Researcher: The target is exodeoxyribonuclease III from Bacteroidota, possibly a single domain: MVKENMKIISYNVNGIRAALKKDFIGWLKSANPDVICLQETKAMKEQLDLEVFEEAGYIYNYWYSAQKKGYSGVAILSKIEPNHVEFGTGIESMDFEGRNIRADFDGVSVMSYICHREQTVRD

The starting nanobody, numbered sequentially, is: QVQLQESGGGLVQAGGSLRLSCAASGSIYSILSMGWYRQAPGKQRELVAHSRSSGSTNYADSVKGRFTISRDNAKNTVYLQMNSLKPEDTAVYYCNAMILPSPTTASVYWGQGTQVTVSS

Folding the sequences together gives this model.
């Protein structure tokens, strides 16, 4: 199936569970993108009730979480089934922190990612 | 290589039942989802039923209450139990699955399709 005009949104949720409490689903239904890329999800997918996204039409959803709880994390939620999904970049340092997913559709690829933050002072 | 094989299609009278099966084989690290789509002549392929590894399912409104998707994870097999069949259910039914043959890379795979014909 080919979709020639896709509405794509990128959105930093800064904690998907907090966003859900603030009616993220209501906003998502109103904005009605074909594909939405989330950053800073800060949750393991096992902590989420995925049905809320699926009932809004995003039955194709892919989550890549950091190993460290409450840190980083990206997702792609889609009304359209992708042909291919890549979790991570193949660069090991980036792939431990849940920073990148790519979904490939007919004619377009969509990447949800978090840029690596430069640290100039040790924490 | 991953392959999907459907079976169970055929000709059935309206009001009857069929059970479709689809088995995934080959190099499989993980299966994220399996589902059934259908395409009638001259129409676009549409989702019929979708099952995720988490156990959640989704159905097209036109089949809710009549069709049931289920999985046997030990056999990497998905089923579609189709009850109370109607002539408008006539279509080629396709199995698909989003499968990781390796830990980081998932692809969608499609079966070749099985014909379901519902006569009045």
């Amino acid at each position: 199936m080919v979709k020639e005009n896709m509405k794509i949104i990128s959105y930093n949720v800064n904690g998907i569970r907090a966003a859900l409490k603030k009616d993220f689903i209501g906003w998502l239904k109103s904005a009605n993108p074909d594909v939405i890329c989330l950053q800073e999800t800060k949750a393991m997918k096992e902590q989420l009730d995925l049905e809320v996204f699926e009932e809004a039409g995003y039955i194709y959803n892919y989550w890549y979480s950091a190993q460290k709880k409450g840190y980083s994390g990206v997702a792609i939620l889609s009304k359209i089934e992708p042909n291919h999904v890549e979790f991570g970049t193949g660069i090991e340092s980036m792939d431990f922190e849940g920073r990148n997913i790519r979904a490939d559709f007919d004619g377009v690829s969509v990447m949800s990612y978090i840029c690596h933050r430069e640290q100039t002072v040790r924490d | 290589q991953v392959q999907l094989q459907e079976s169970g299609g055929g000709l059935v009278q309206a009001g009857g039942s069929l059970r479709l099966s689809c088995a995934a084989s080959g190099s499989i690290y993980s299966i994220l989802s399996m589902g059934w789509y259908r395409q009638a002549p001259g129409k676009q392929r549409e989702l019929v039923a979708h099952s995720r590894s988490s156990g959640s399912t989704n159905y097209a409104d036109s089949v809710k209450g009549r069709f049931t998707i289920s999985r046997d994870n030990a056999k990497n097999t998905v089923y579609l139990q189709m009850n109370s069949l109607k002539p408008e259910d006539t279509a080629v039914y396709y199995c698909n699955a989003m499968i990781l043959p390796s830990p980081t890379t998932a692809s969608v795979y499609w079966g070749q399709g099985t014909q379901v014909t519902v006569s009045s």

All structures and outcomes here are computed, with no experimental confirmation.

The first design swaps binder Thr104 to Phe, Ala106 to Asn and Val108 to Asn. These CDR3 residues pair backbones with target Phe87, Val85 and Asn83. Does it bind less well?

Modeller: Yes, far less well, in the prediction. No reliable pose emerges. The strand-like pairing may be disturbed, but no single swap can be blamed.

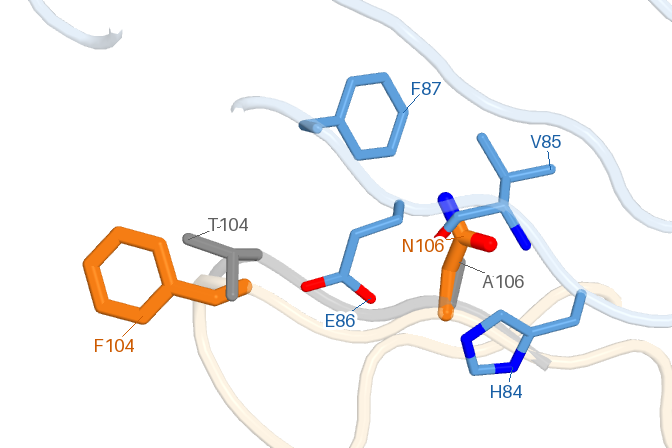
Thr104 to Phe and Ala106 to Asn, overlaid on the earlier pose, with old side chains gray, new ones orange and target His84 to Phe87 blue. These views use one predicted model apiece and draw its polar contacts as dashes; the description keeps to bonds found in a majority of the models.

Researcher: Binder Asn58 in CDR2 rests against target Ile59. Would Asn58 to Asp be a step backward?

Modeller: Yes, predicted binding worsens. Asp only grazes Ile59, and its charge may be unwelcome near target Glu54.

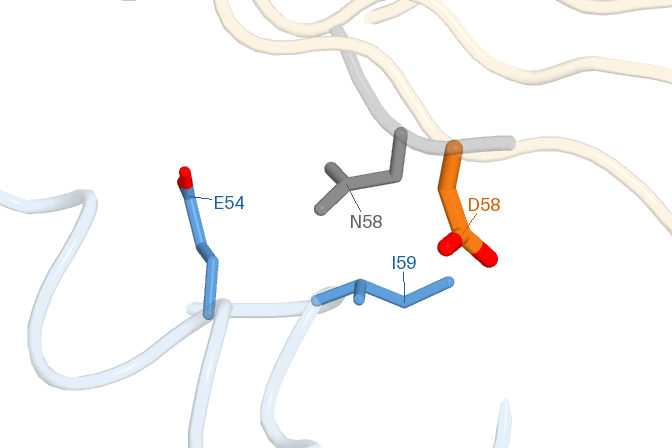
Asn58 to Asp, with target Glu54 and Ile59.

Researcher: Binder Asn96 in CDR3 hydrogen-bonds to target Glu81. What happens with Asn96 to Met?

Modeller: Binding likely drops sharply, and the placement becomes uncertain. A long, nonpolar side chain probably fits poorly beside that carboxylate.

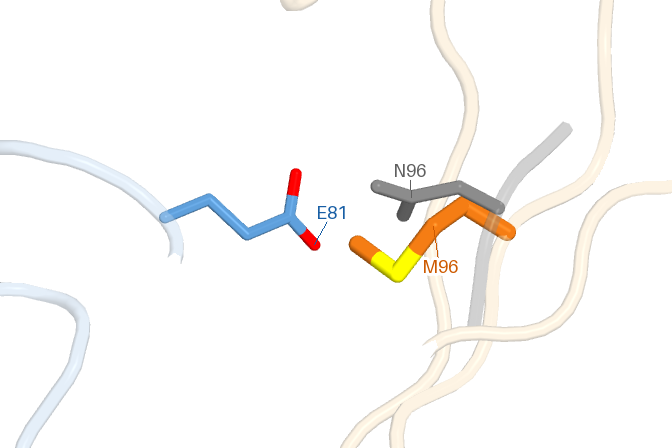
Asn96 to Met, with target Glu81.

Researcher: Binder Arg52 in CDR2 salt-bridges to target Glu54 and hydrogen-bonds to Asn61 and the Ile59 backbone. Do Arg52 to Lys and Thr104 to Asp, opposite target Phe87, leave binding unchanged?

Modeller: No, predicted binding falls steeply, with no dependable pose. Lys keeps the charge but may not sustain arginine's spread of hydrogen bonds. Asp104 could also be responsible.

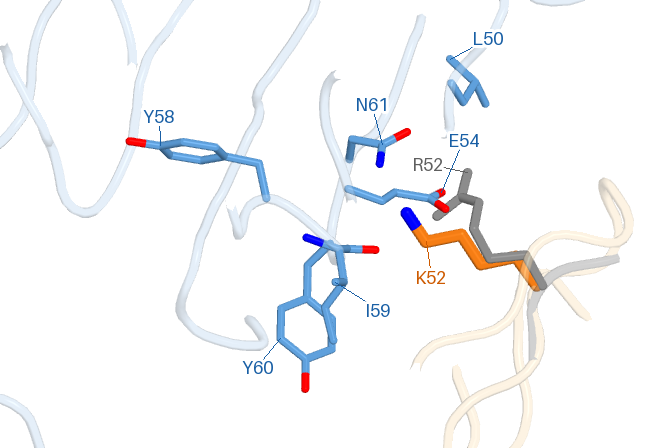
Arg52 to Lys, overlaid on the earlier pose, with target Glu54, Ile59 and Asn61.

Researcher: Binder His50 leans on target Ile59, and Asn96 bonds to target Glu81. Rank His50 to Asn plus Asn96 to Gly against the incumbent.

Modeller: The incumbent is predicted to bind far more strongly. The variant finds no convincing pose, perhaps because shrinking both side chains removes support at two places.

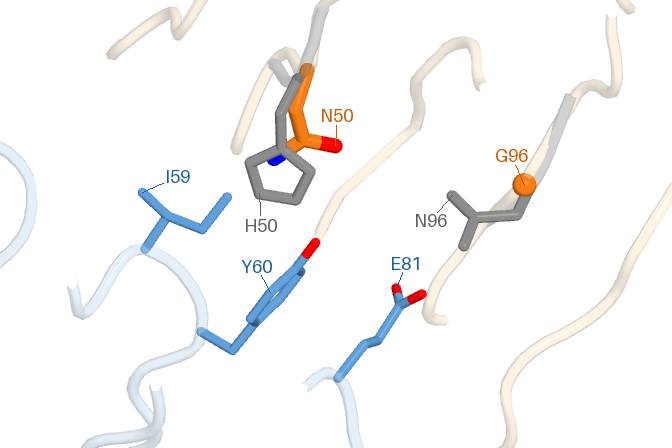
His50 to Asn and Asn96 to Gly, overlaid on the earlier pose, with target Ile59, Tyr60 and Glu81.

Researcher: Binder Ser107 hydrogen-bonds to target His84, and Val108 lies against target Asn83. Do Ser107 to Thr and Val108 to Leu undermine the incumbent?

Modeller: No, they build on it in the prediction, and both carry forward. Thr107 only brushes Asn83 and His84, while Leu108 keeps the backbone bond and also reaches target Glu81. That extra packing may explain the gain, though neither swap is isolated.

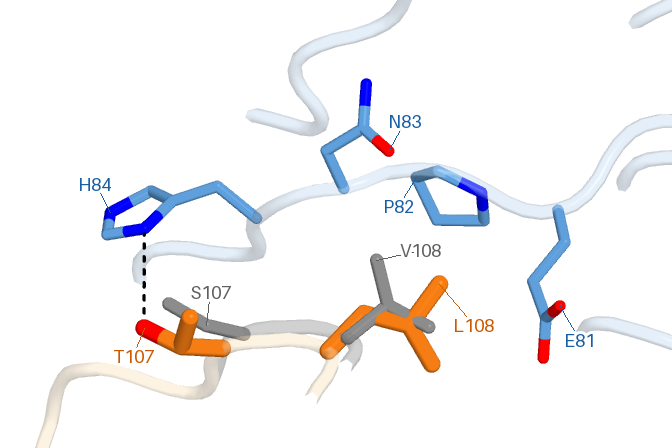
Ser107 to Thr and Val108 to Leu, with target Glu81 to His84.

Researcher: Binder Ser54 has no steady contact, Met98 packs against target Tyr62 and Pro82, and Ala106 pairs with target Val85. With Ser54 to Leu, Met98 to Ile and Ala106 to Val, is binding weaker?

Modeller: Yes, much weaker as modelled, with no trustworthy pose. Branched side chains may crowd the interface at 98 or 106.

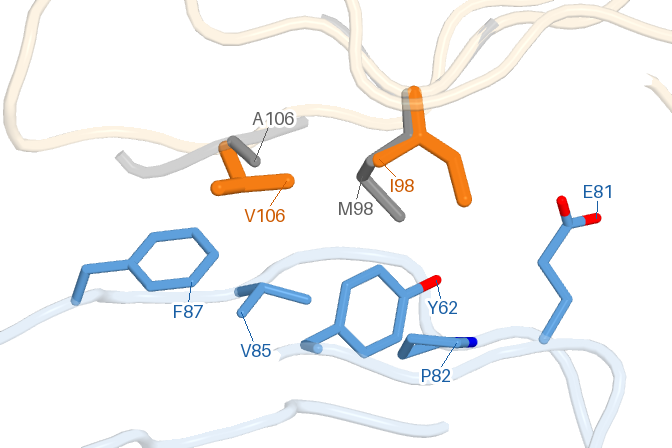
Met98 to Ile and Ala106 to Val, overlaid on the earlier pose, with target Tyr62, Pro82 and Val85.

Researcher: Binder Leu32 in CDR1 nestles against target Tyr62 and Phe87. Would Leu32 to Val be a step backward, combined with Asn96 to Asp and Leu108 to Trp, both touching target Glu81?

Modeller: Yes, a large predicted one, and the docking is unresolved. Val may fall short of the aromatic rings, or Trp may be too bulky.

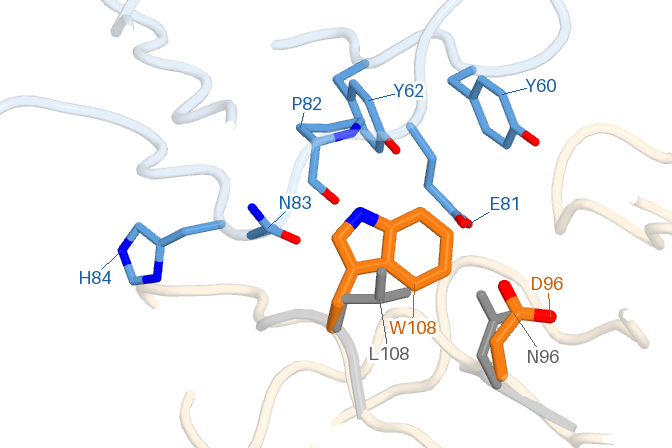
Asn96 to Asp and Leu108 to Trp, overlaid on the earlier pose, with target Glu81 to His84.

Researcher: What happens with Thr104 to Ile and Ala106 to Leu, where the binder's backbone meets target Phe87 and Val85?

Modeller: Binding likely plunges, and no clear pose remains. Again 106 is enlarged, which suggests limited room there without proving it.

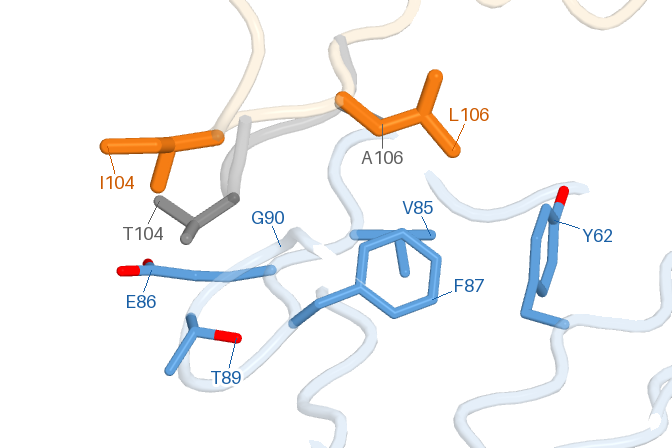
Thr104 to Ile and Ala106 to Leu, with target Tyr62, Val85 and Phe87.

Researcher: Binder Ser53 in CDR2 has no regular partner. Does Ser53 to Asp leave binding unchanged?

Modeller: No, predicted binding rises, and this becomes the incumbent. Asp53 forms a salt bridge with target Lys45, and binder Asn58 gains a hydrogen bond to target Glu54. The acid may also offset repulsion between Lys45 and binder Arg52.

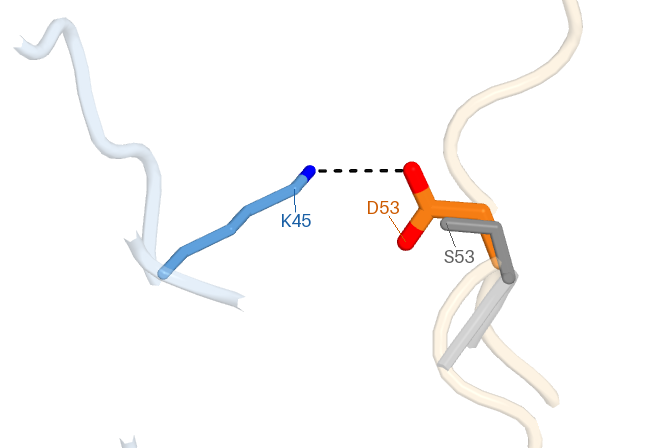
Ser53 to Asp, with target Lys45.

Researcher: Binder Arg52 holds target Glu54 and Asn61, and Leu108 covers target Glu81 and Asn83. How does Arg52 to Met plus Leu108 to Phe rank?

Modeller: The incumbent appears far stronger, and the variant cannot be placed reliably. Met cannot form arginine's salt bridge, a plausible cause, though Phe's bulk may contribute.

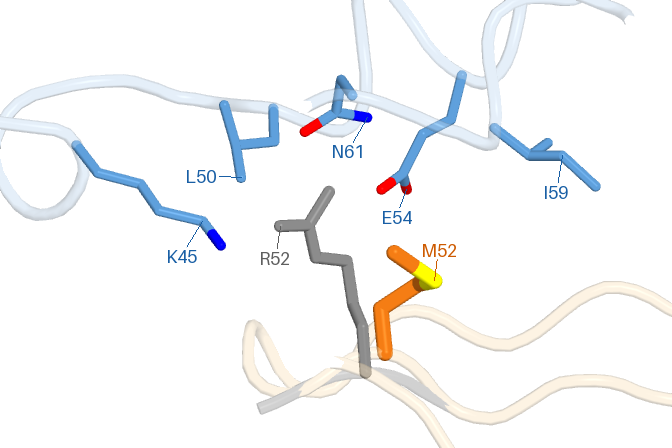
Arg52 to Met, with target Lys45, Glu54 and Asn61.

Researcher: Binder Ser30 and Pro101 lack steady contacts, while Thr104 bonds to target Phe87 through its backbone. Do Ser30 to Gly, Pro101 to Leu and Thr104 to Arg undermine the incumbent?

Modeller: No, predicted binding improves, and all three stay. Arg104 keeps the backbone bond, packs against Phe87 and salt-bridges to target Asp95. Gly30 and Leu101 make no lasting contact, so Arg is the likeliest contributor, although loop shape could matter too.

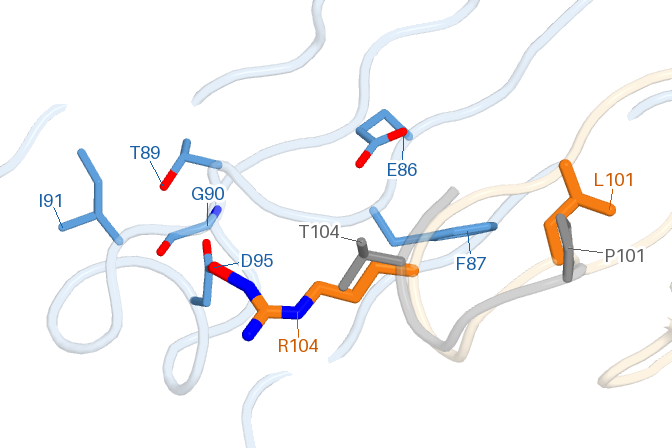
Thr104 to Arg and Pro101 to Leu, with target Phe87 and Asp95.

Researcher: Binder Asp53 pairs with target Lys45, Ser54 grazes target Leu50, and Asn96 bonds to target Glu81. With Asp53 to Asn, Ser54 to Pro and Asn96 to Ile, is binding weaker?

Modeller: Yes, it is predicted to weaken. Asn53 and Pro54 have no steady partners, and Ile96 scarcely meets Glu81. The lost salt bridge and hydrogen bond could both count.

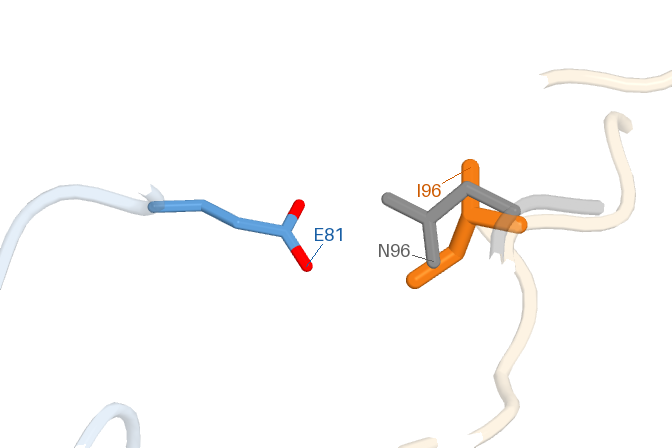
Asn96 to Ile, with target Glu81.

Researcher: Would Asn96 to Asp alone, at that hydrogen bond to target Glu81, be a step backward?

Modeller: No, more like standing still in the prediction, so the incumbent stays. Two negative charges now sit close, and the contacts don't explain the tolerance. Small size and polarity may matter more than the bond. This also points toward Val32 or Trp108 in the earlier design containing Asp96.

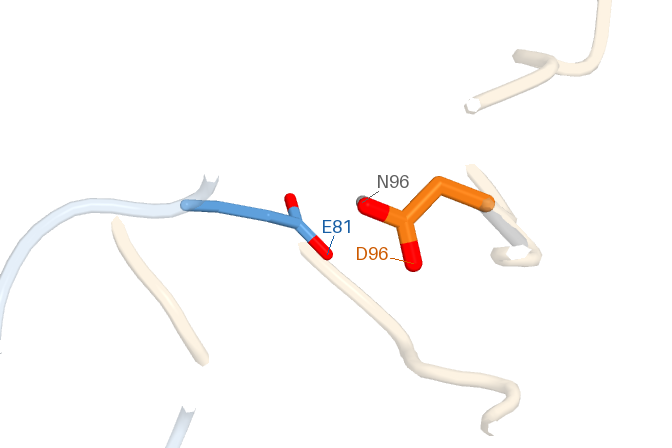
Asn96 to Asp, with target Glu81.

Researcher: Binder Thr105 packs against and hydrogen-bonds to target Glu86. What happens with Thr105 to Asp?

Modeller: Binding likely falls a long way, with no credible pose. Replacing a hydroxyl donor with a carboxylate probably repels Glu86.

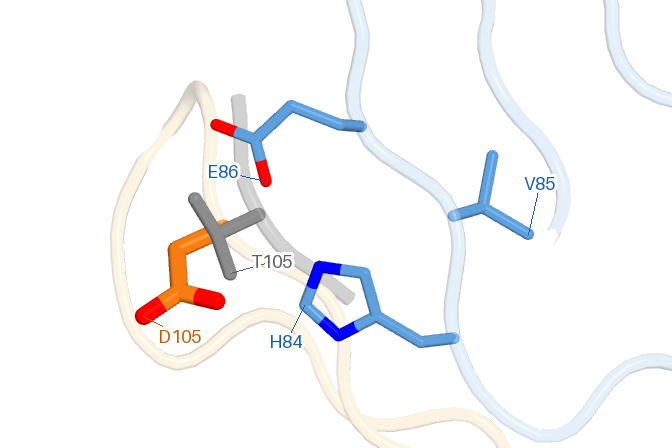
Thr105 to Asp, overlaid on the earlier pose, with target His84, Val85 and Glu86.

Researcher: Binder Leu32 touches target Tyr62 and Phe87, Ala106 bonds to target His84 and Val85, and Leu108 meets target Glu81 and Asn83. Do Leu32 to Phe, Ala106 to Lys and Leu108 to Asn leave binding unchanged?

Modeller: No, predicted binding drops greatly. The backbone bonds to Val85 and Asn83 survive, but Phe32 loses Phe87, Lys106 loses His84 and Asn108 loses Glu81. Backbone pairing alone seems insufficient.

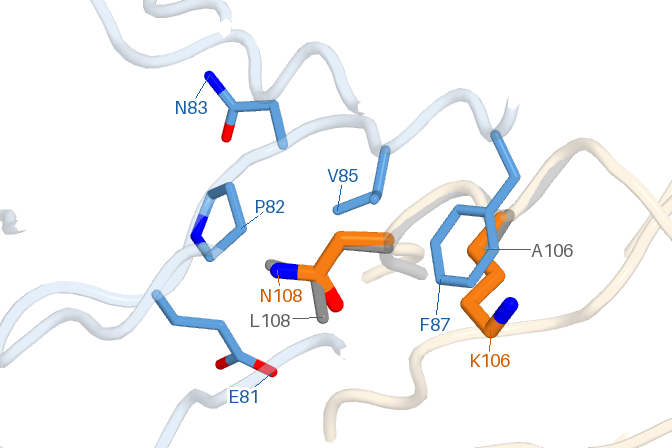
Ala106 to Lys and Leu108 to Asn, with target Glu81, Asn83, Val85 and Phe87.

Researcher: Rank Leu32 to Ile, at target Tyr62 and Phe87, plus Leu108 to Asp, at target Glu81 and Asn83, against the incumbent.

Modeller: The incumbent is predicted to be far stronger, and the variant has no settled pose. Asp may repel Glu81, or Ile's different branching may fit the rings poorly.

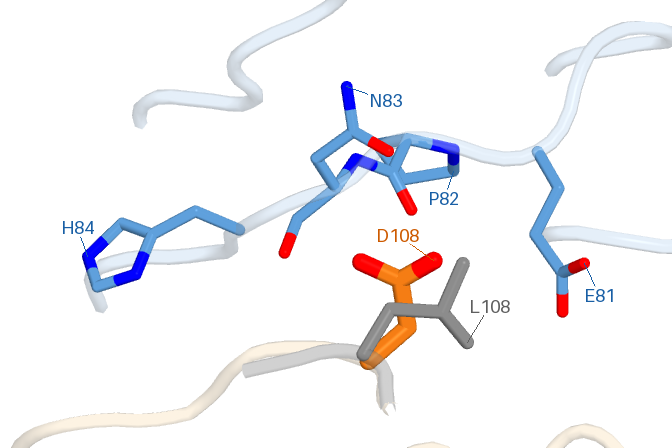
Leu108 to Asp, overlaid on the earlier pose, with target Glu81 to His84.

Researcher: Which design is best overall?

Modeller: The one carrying Ser30 to Gly, Ser53 to Asp, Pro101 to Leu, Thr104 to Arg, Ser107 to Thr and Val108 to Leu. It has a confident modelled interface and is predicted to bind far better than the start: QVQLQESGGGLVQAGGSLRLSCAASGSIYGILSMGWYRQAPGKQRELVAHSRDSGSTNYADSVKGRFTISRDNAKNTVYLQMNSLKPEDTAVYYCNAMILLSPRTATLYWGQGTQVTVSS

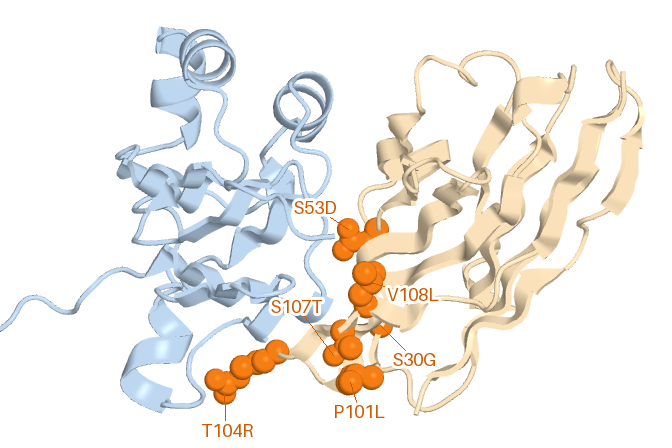
The final complex, with the target pale blue, the binder pale orange and side chains that differ from the start as orange spheres.

Researcher: What does this target want from a binder?

Modeller: The predictions favor a CDR3 paired along target Asn83 to Phe87, with Arg104 reaching target Asp95, Thr105 bonding to target Glu86, a small Ala106 and a medium-sized, nonpolar Leu108. In CDR2, they favor Arg52 for target Glu54 and Asn61, Asp53 for target Lys45, and His50 and neutral Asn58 against target Ile59. Binder Leu32 suits the target's aromatic pair, Met98 covers target Pro82, and framework Tyr37 bonds to target Tyr60 and Glu81. Position 96 does best small and polar.

They disfavor Asp at binder 58 or 105 and Met at 96. More tentatively, since those swaps come in groups, they argue against replacing Leu32 or Arg52, enlarging 106, or making 108 aromatic or polar.